The target is the Pseudomonas pilus assembly protein HicB: MNNRHRKIWEAIYHTPTSATVVFADIEALVVHLGGQVLERQGSRVKLVLREAQWRCHRPHPGKEAKKYQVEEAREFFQRAGVEL

The starting binder is a nanobody, numbered sequentially along its chain: QVQLQESGGGLVQPGGSLRLSCAASGFTISDSILSWVRQAPGEGREWVSSIVVDIGVKYYADSVKGRFTIARDNVKNTLYLLMDSLKSDDTAVYYCARTPGLSSNVLSWGQGTQVTVSS

This is the structural model for those sequences.
């Protein structure tokens, strides 16, 4: 069991939505689950897991995901069919 | 060296069940994404199911969802595929595979086990 990735998952699903989730940790979790991070123009990325895709922007200048991005990540995991 | 050995295939009637096993050696499965892939006669290989072993996340192709269950036993270092409600379209050689990601090239293959569903 990977405590790092389980902790990232728990942080993403914390209620109320956390402002301190690091975006790169969301990316690391997606890769750990077998997905891909595809870099696009500028700060744009496409995250892919199974048949789900999520197009978003890496935060700049900080490292924390915006709250709405954390909520979008939850929806992305749901579309990918991830159950922990 | 890394080895994967499948077993448990055979001849079964439609609606029947089988359990496939994949014994792994040369690596600990808990750090891996493991998959079942099948190849029917004259066809390309078709992804069936995957598991992210350490956290237990499971994925299924639509064609097998609800009928097949992927499982593992970390103590025995073994991957399983529990197949229920088998159909003639499930006839194939079943391989277990080690992959770095769900859409990635396979790092290691087993030799395969034949499943035949016939009346």
């Amino acid at each position: 069991m990977n405590n790092r990735h389980r902790k990232i998952w728990e942080a993403i699903y914390h209620t109320p939505t956390s402002a301190t989730v690091v975006f790169a940790d969301i990316e690391a979790l997606v890769v750990h689950l077998g997905g891909q991070v595809l870099e696009r123009q500028g700060s744009r990325v496409k995250l892919v897991l199974r048949e789900a895709q999520w197009r978003c922007h890496r935060p700049h200048p900080g490292k924390e995901a915006k709250k709405y991005q954390v909520e979008e990540a939850r929806e992305f995991f749901q579309r990918a069919g991830v159950e922990l | 060296q890394v080895q994967l050995q499948e077993s448990g295939g055979g001849l079964v009637q439609p609606g029947g069940s089988l359990r496939l096993s994949c014994a792994a050696s040369g690596f600990t499965i808990s750090d891996s994404i493991l998959s079942w892939v099948r190849q029917a006669p004259g066809e390309g290989r078709e992804w069936v199911s995957s598991i992210v072993v350490d956290i237990g996340v499971k994925y299924y192709a639509d064609s097998v969802k609800g009928r097949f269950t992927i499982a593992r036993d970390n103590v025995k270092n073994t991957l399983y595929l529990l197949m229920d409600s088998l159909k003639s379209d499930d006839t194939a050689v079943y391989y277990c595979a080690r992959t770095p990601g769900l859409s990635s090239n396979v790092l290691s293959w087993g030799q395969g086990t034949q499943v035949t569903v016939s009346s």

The site centers on the target's helical residues His32 and Leu33, flanked by loop residues Gly34, Arg50, Val82 and Leu84. The nanobody's CDR2 covers the hydrophobic side chains, while CDR3 reaches Gly34 and joins the framework around Arg50. All structures and binding effects here are computed, not measured. Each candidate is compared with its parent, the best design up to that point.

The first candidate changes Ile33 to Ser, Val52 to Phe and Pro100 to Lys, and is predicted to bind less tightly than the parent. In the parent, binder Val52 rests against target Leu33, binder Ile33 grazes the same stretch, and Pro100 makes no lasting contact. The candidate has no reliable pose. Phenylalanine may be too bulky for the valine's place, but the three effects cannot be separated.

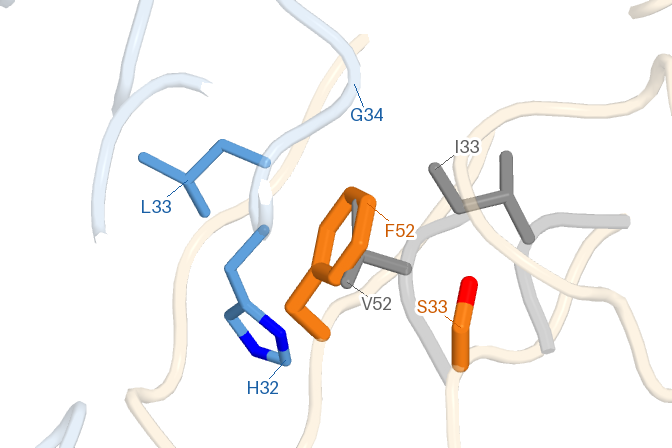
Val52 to Phe and Ile33 to Ser near target His32, Leu33 and Gly34, with old side chains gray, new ones orange and target residues blue. Only one of the repeated predictions is pictured each time, with dashes for its possible hydrogen bonds; the text counts only contacts that most of the models share.

Changing Val52 to Tyr, Val57 to Ala and Leu102 to Gln is expected to weaken binding. Both binder valines normally cover target Leu33, with Val57 extending to Val82 and Leu84, while binder Leu102 lies against target Gly34 and Arg50. The new contacts are uncertain, though altering the size or polarity of three hydrophobic residues plausibly disrupts this packing.

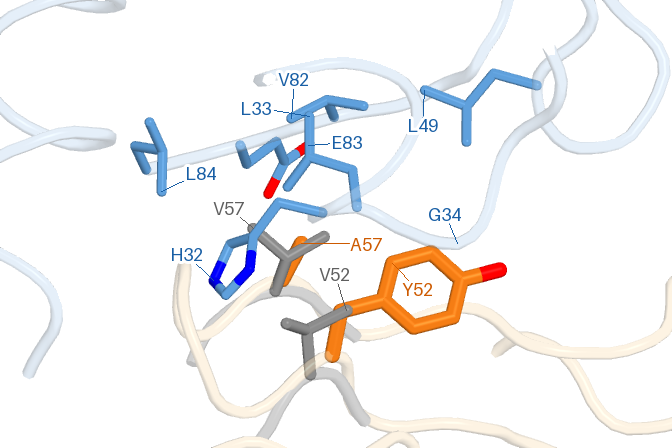
Val52 to Tyr and Val57 to Ala, overlaid on the parent's pose near target Leu33, Val82 and Leu84.

For the binder carrying Ser104 to Lys, predicted association is strongly disfavored relative to the parent. This CDR3 serine has no persistent contact with the target, and the lysine variant cannot be placed with confidence, so the contacts do not explain the loss.

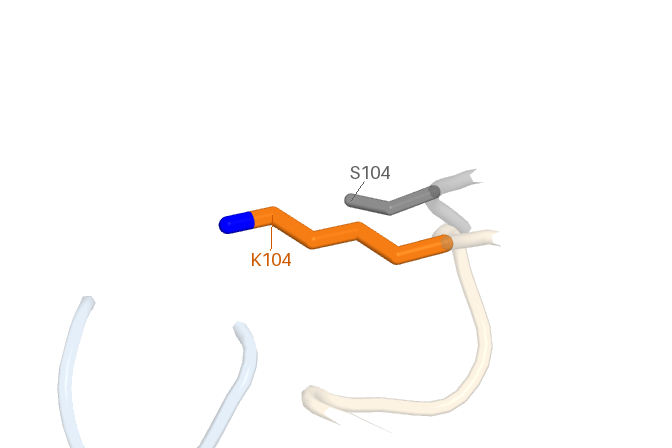
Ser104 to Lys, with no target residue close enough to be drawn.

Taken alone, Ile55 to His is predicted to make binding much weaker. Binder Ile55, in CDR2, packs against target Leu84. No dependable pose emerges with histidine, whose flat, polar ring is probably a poor replacement for an aliphatic side chain beside a leucine.

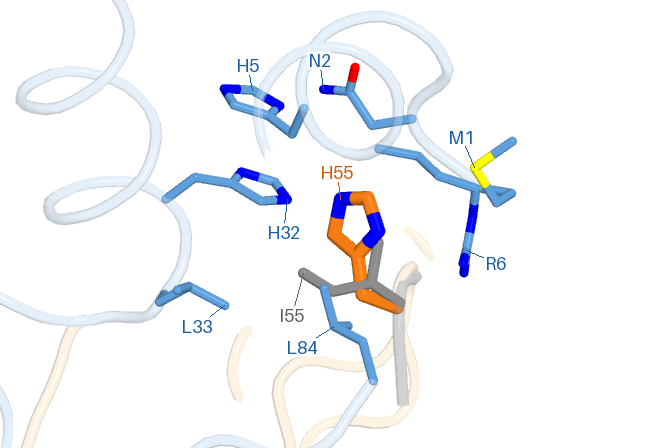
Ile55 to His, overlaid on the parent's pose near target His5, Arg6, Leu33 and Leu84.

Introducing Ile55 to Tyr, Tyr59 to Val and Gly101 to Tyr is expected to weaken binding greatly. In the parent, Ile55 meets target Leu84, Tyr59 hydrogen bonds to the backbone of target Leu33, and Gly101 brushes target Gly34. Valine cannot supply that side-chain hydrogen bond, and the new rings may crowd the interface, although the candidate's placement is unresolved.

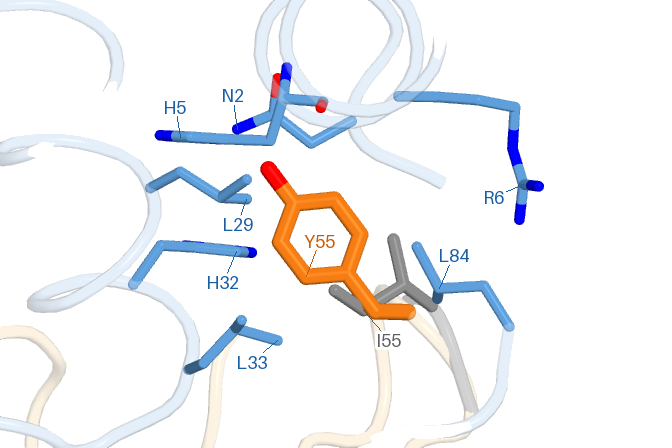
Ile55 to Tyr, overlaid on the parent's pose near target His5, Arg6, Leu33 and Leu84.

With Asp54 to Gly, Val57 to Ile and Leu107 to Ile, computed association is strongly disfavored. Glycine removes the side chain that touches target Asn2 and hydrogen bonds to target His32, while Ile57 adds bulk where valine already fits against hydrophobic residues. Binder Leu107 has no stable contact. Either CDR2 mutation could be costly, but there is no trustworthy pose to check.

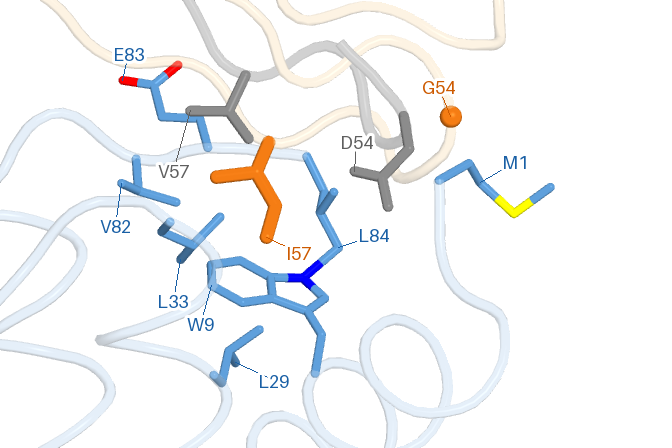
Val57 to Ile and Asp54 to Gly near target Trp9, Leu33, Val82 and Leu84.

On its own, the Gly101 to Asn variant is predicted to bind less tightly than the parent. The binder's glycine only skims target Gly34, and the asparagine's contacts cannot be assigned. A side chain here may obstruct the close approach of CDR3, or the loop may need backbone angles that glycine adopts most easily.

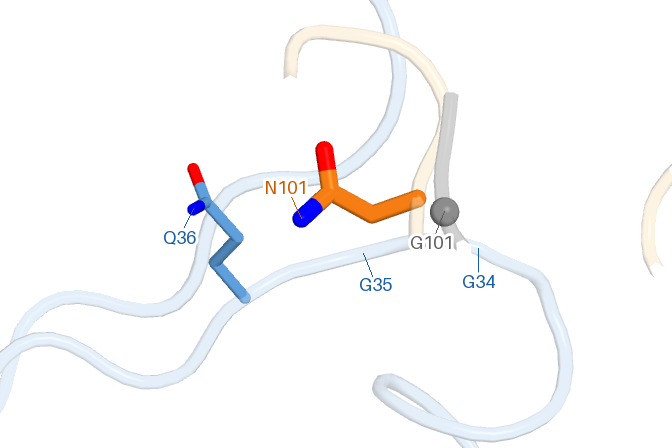
Gly101 to Asn near target Gly34, Gly35 and Gln36.

Mutating Val52 to Ser, Tyr59 to Asn and Gly101 to Ser is expected to make binding far weaker. The pose is uncertain, but Ser52 offers less hydrophobic surface to target Leu33, and Asn59 is probably too short to reproduce tyrosine's hydrogen bond to that residue. Losing the binder's glycine may add to the cost, as the preceding candidate suggests.

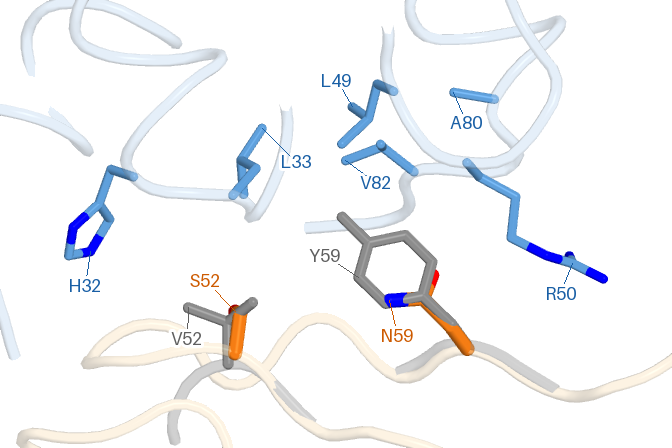
Tyr59 to Asn and Val52 to Ser, overlaid on the parent's pose near target Leu33, Arg50 and Val82.

For the binder carrying Ile33 to Thr, Val52 to Asn and Leu102 to Ile, modelled association is much less favorable. No clear binding geometry results. Asn52 would put a polar amide against target Leu33, and Ile102 branches next to a backbone that, in the parent, hydrogen bonds to target Gly34. Both are plausible liabilities, though neither is tested alone.

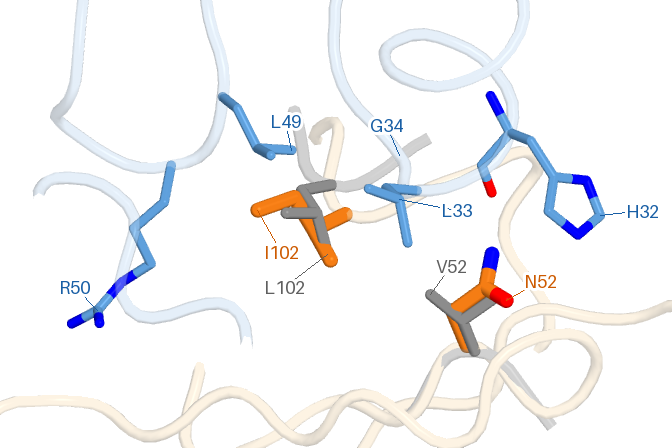
Leu102 to Ile and Val52 to Asn, overlaid on the parent's pose near target Leu33, Gly34 and Arg50.

The candidate combining Ile33 to Leu, Ile55 to Ala and Tyr59 to Ile is predicted to bind far less tightly. Alanine has little reach toward target Leu84, and isoleucine lacks the hydroxyl that Tyr59 offers to target Leu33. Those losses may matter more than reshaping the lightly engaged binder residue 33, but the new interface is undefined.

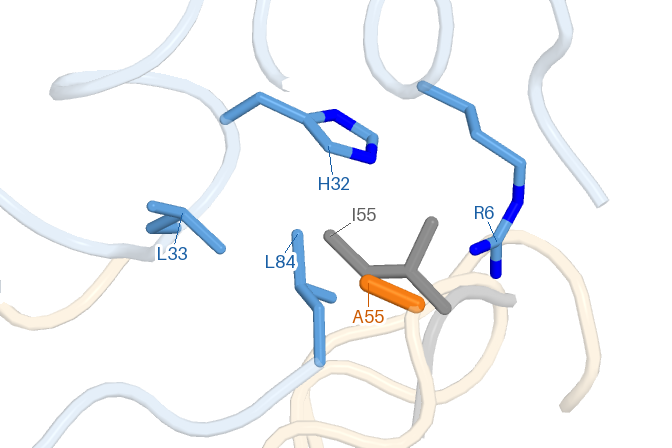
Ile55 to Ala, overlaid on the parent's pose near target Arg6, His32, Leu33 and Leu84.

Changing Ile33 to Thr, Val106 to Asp and Leu107 to Thr is expected to weaken binding sharply. Binder Ile33 makes only glancing contact, neither CDR3 residue holds the target steadily, and the candidate lacks a credible pose. Direct contacts leave this result unexplained, though the polar replacements might disturb how the binder supports CDR3.

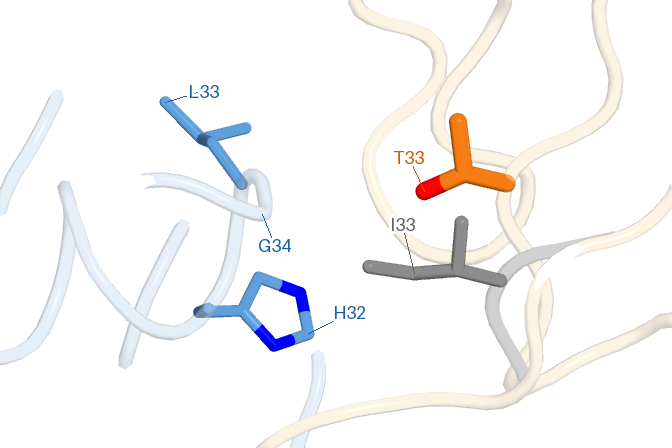
Ile33 to Thr near target His32, Leu33 and Gly34.

With Ile33 to Gly, Pro100 to Lys and Asn105 to Ser, predicted association is strongly favored over the parent, and all three mutations are carried forward. The new residues do little directly: Gly33 gives up isoleucine's faint contacts, Lys100 just reaches target Gly34, and Ser105, like the asparagine, has no regular partner.

The pose, however, shifts. Binder Val57 gains packing against target Trp9, Lys58 forms a backbone-to-backbone hydrogen bond with target Glu83, and Tyr59 hydrogen bonds to target Arg50. In exchange, binder Trp47 leaves target Arg50, and Ile55 and Val57 leave target Leu84. Removing the isoleucine may let the binder settle differently, but no single mutation can take the credit. Lys100 also appears in the first candidate, so it does not ensure a gain.

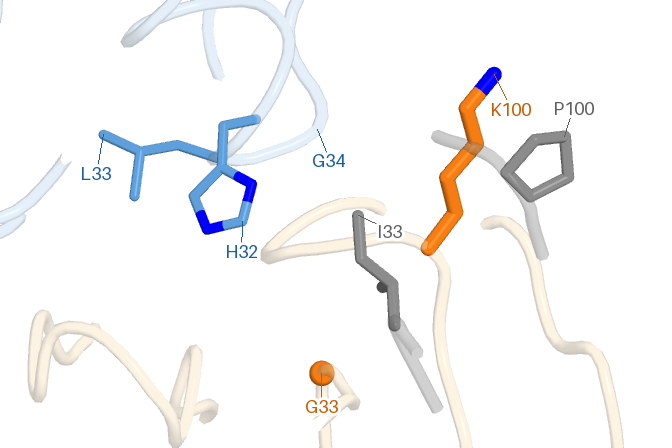
Ile33 to Gly and Pro100 to Lys near target His32, Leu33 and Gly34.

Taken alone, the Gly101 to Ile variant is predicted to bind much less tightly than this new parent. Binder Gly101 now lightly touches target His32, Leu33 and Gly34. Isoleucine yields no convincing pose and, like asparagine earlier, may take up space or restrict a backbone that needs glycine.

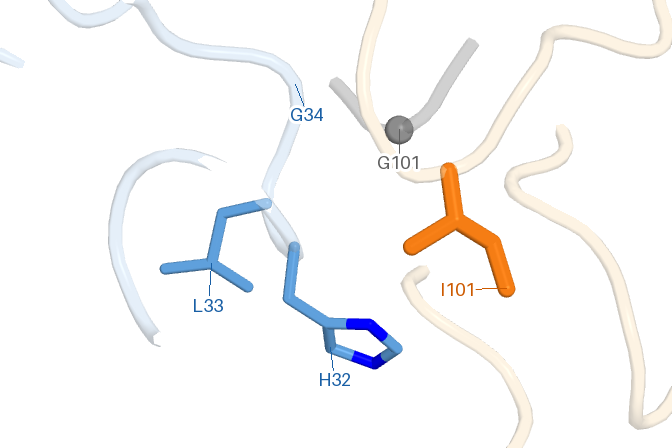
Gly101 to Ile, overlaid on the parent's pose near target His32, Leu33 and Gly34.

Introducing Ile55 to Val, Val57 to Ile and Ser103 to Ile is expected to make binding much weaker. In the shifted parent, Ile55 lies against target His5, Arg6 and Leu33, and its backbone hydrogen bonds to Arg6. Binder Val57 nestles among target Trp9, Leu33 and Val82, while Ser103 grazes target Leu33 and Gly34. The candidate's contacts are unresolved, but shortening one side chain and enlarging two may spoil a close fit.

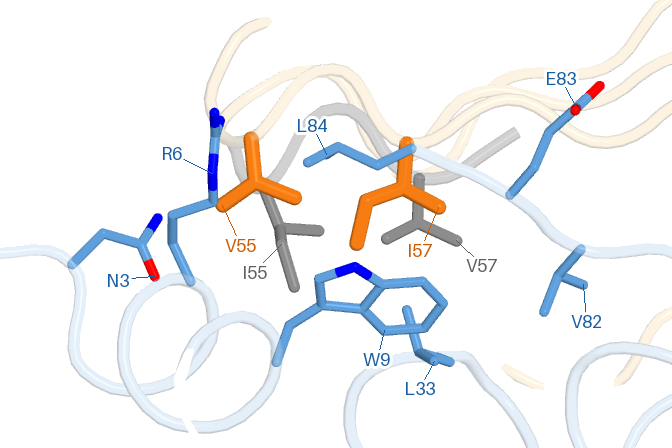
Ile55 to Val and Val57 to Ile, overlaid on the parent's pose near target Arg6, Trp9, Leu33 and Val82.

For the current parent carrying Ser104 to Lys, computed association is favored, and the mutation is kept. Where serine has no lasting contact, lysine sits near target Arg50. Two positive charges would ordinarily repel, so this proximity does not explain the gain. The same mutation is strongly disfavored in the starting design, showing that its predicted effect depends on the surrounding sequence, perhaps through the changed pose.

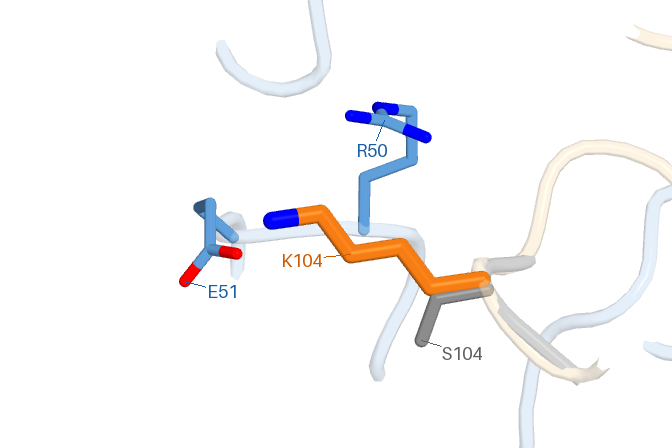
Ser104 to Lys near target Arg50 and Glu51.

By itself, the Leu102 to Asp variant is predicted to bind far less tightly than the parent. Binder Leu102 packs against target Val82, and its backbone hydrogen bonds to target Arg50 and the backbone of Leu33. Aspartate gives no well-defined pose. Despite the nearby arginine, a carboxylate probably sacrifices hydrophobic packing and is costly to shield from water.

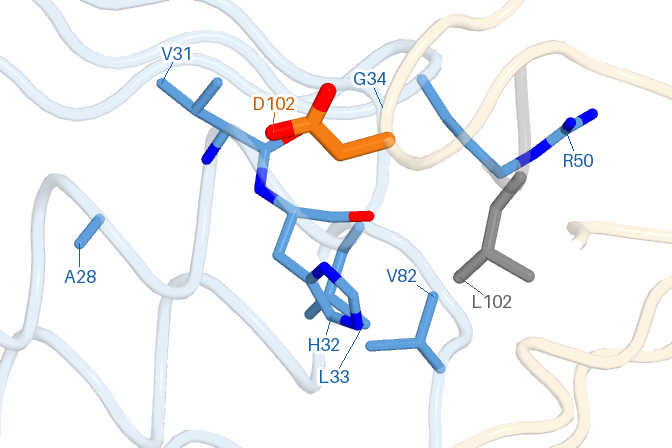
Leu102 to Asp, overlaid on the parent's pose near target Leu33, Arg50 and Val82.

The best design overall carries Ile33 to Gly, Pro100 to Lys, Ser104 to Lys and Asn105 to Ser. Its interface is confidently modelled, and it is predicted to bind far better than the start.

Its sequence is: QVQLQESGGGLVQPGGSLRLSCAASGFTISDSGLSWVRQAPGEGREWVSSIVVDIGVKYYADSVKGRFTIARDNVKNTLYLLMDSLKSDDTAVYYCARTKGLSKSVLSWGQGTQVTVSS

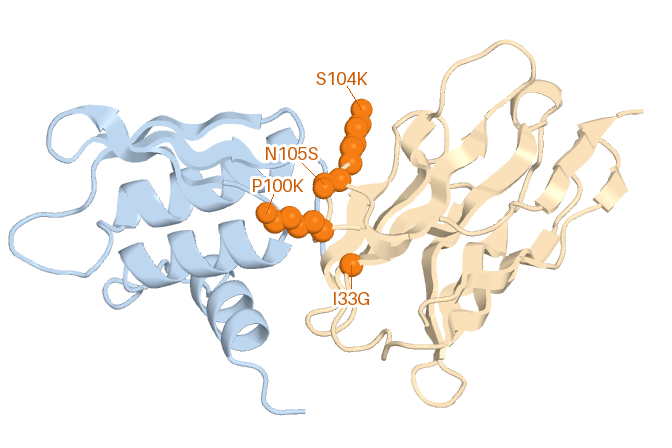
The final complex, with the target pale blue, the binder pale orange and side chains that differ from the start as orange spheres.

The predictions favor a binder that covers target Leu33 and its neighbors with closely fitted aliphatic side chains: Val52 on Leu33, Ile55 on His5 and Arg6, Val57 among Trp9, Leu33 and Val82, and Leu102 on Val82. Hydrogen bonds surround this patch, linking binder Asp54 to target Asn3 and His32, Tyr59 to target Arg50, and the backbones of Lys58 and Leu102 to target Glu83 and Leu33, respectively. The predictions also favor keeping binder Gly33, Lys100 and Ser105 together, with Lys104 added in that setting.

The clearest things to avoid in the binder, each predicted from single mutations, are histidine at 55, aspartate at 102 and replacing the glycine at 101. Combined mutations argue more tentatively against aromatic or polar residues at 52, resizing Val57, and giving up Asp54 or Tyr59.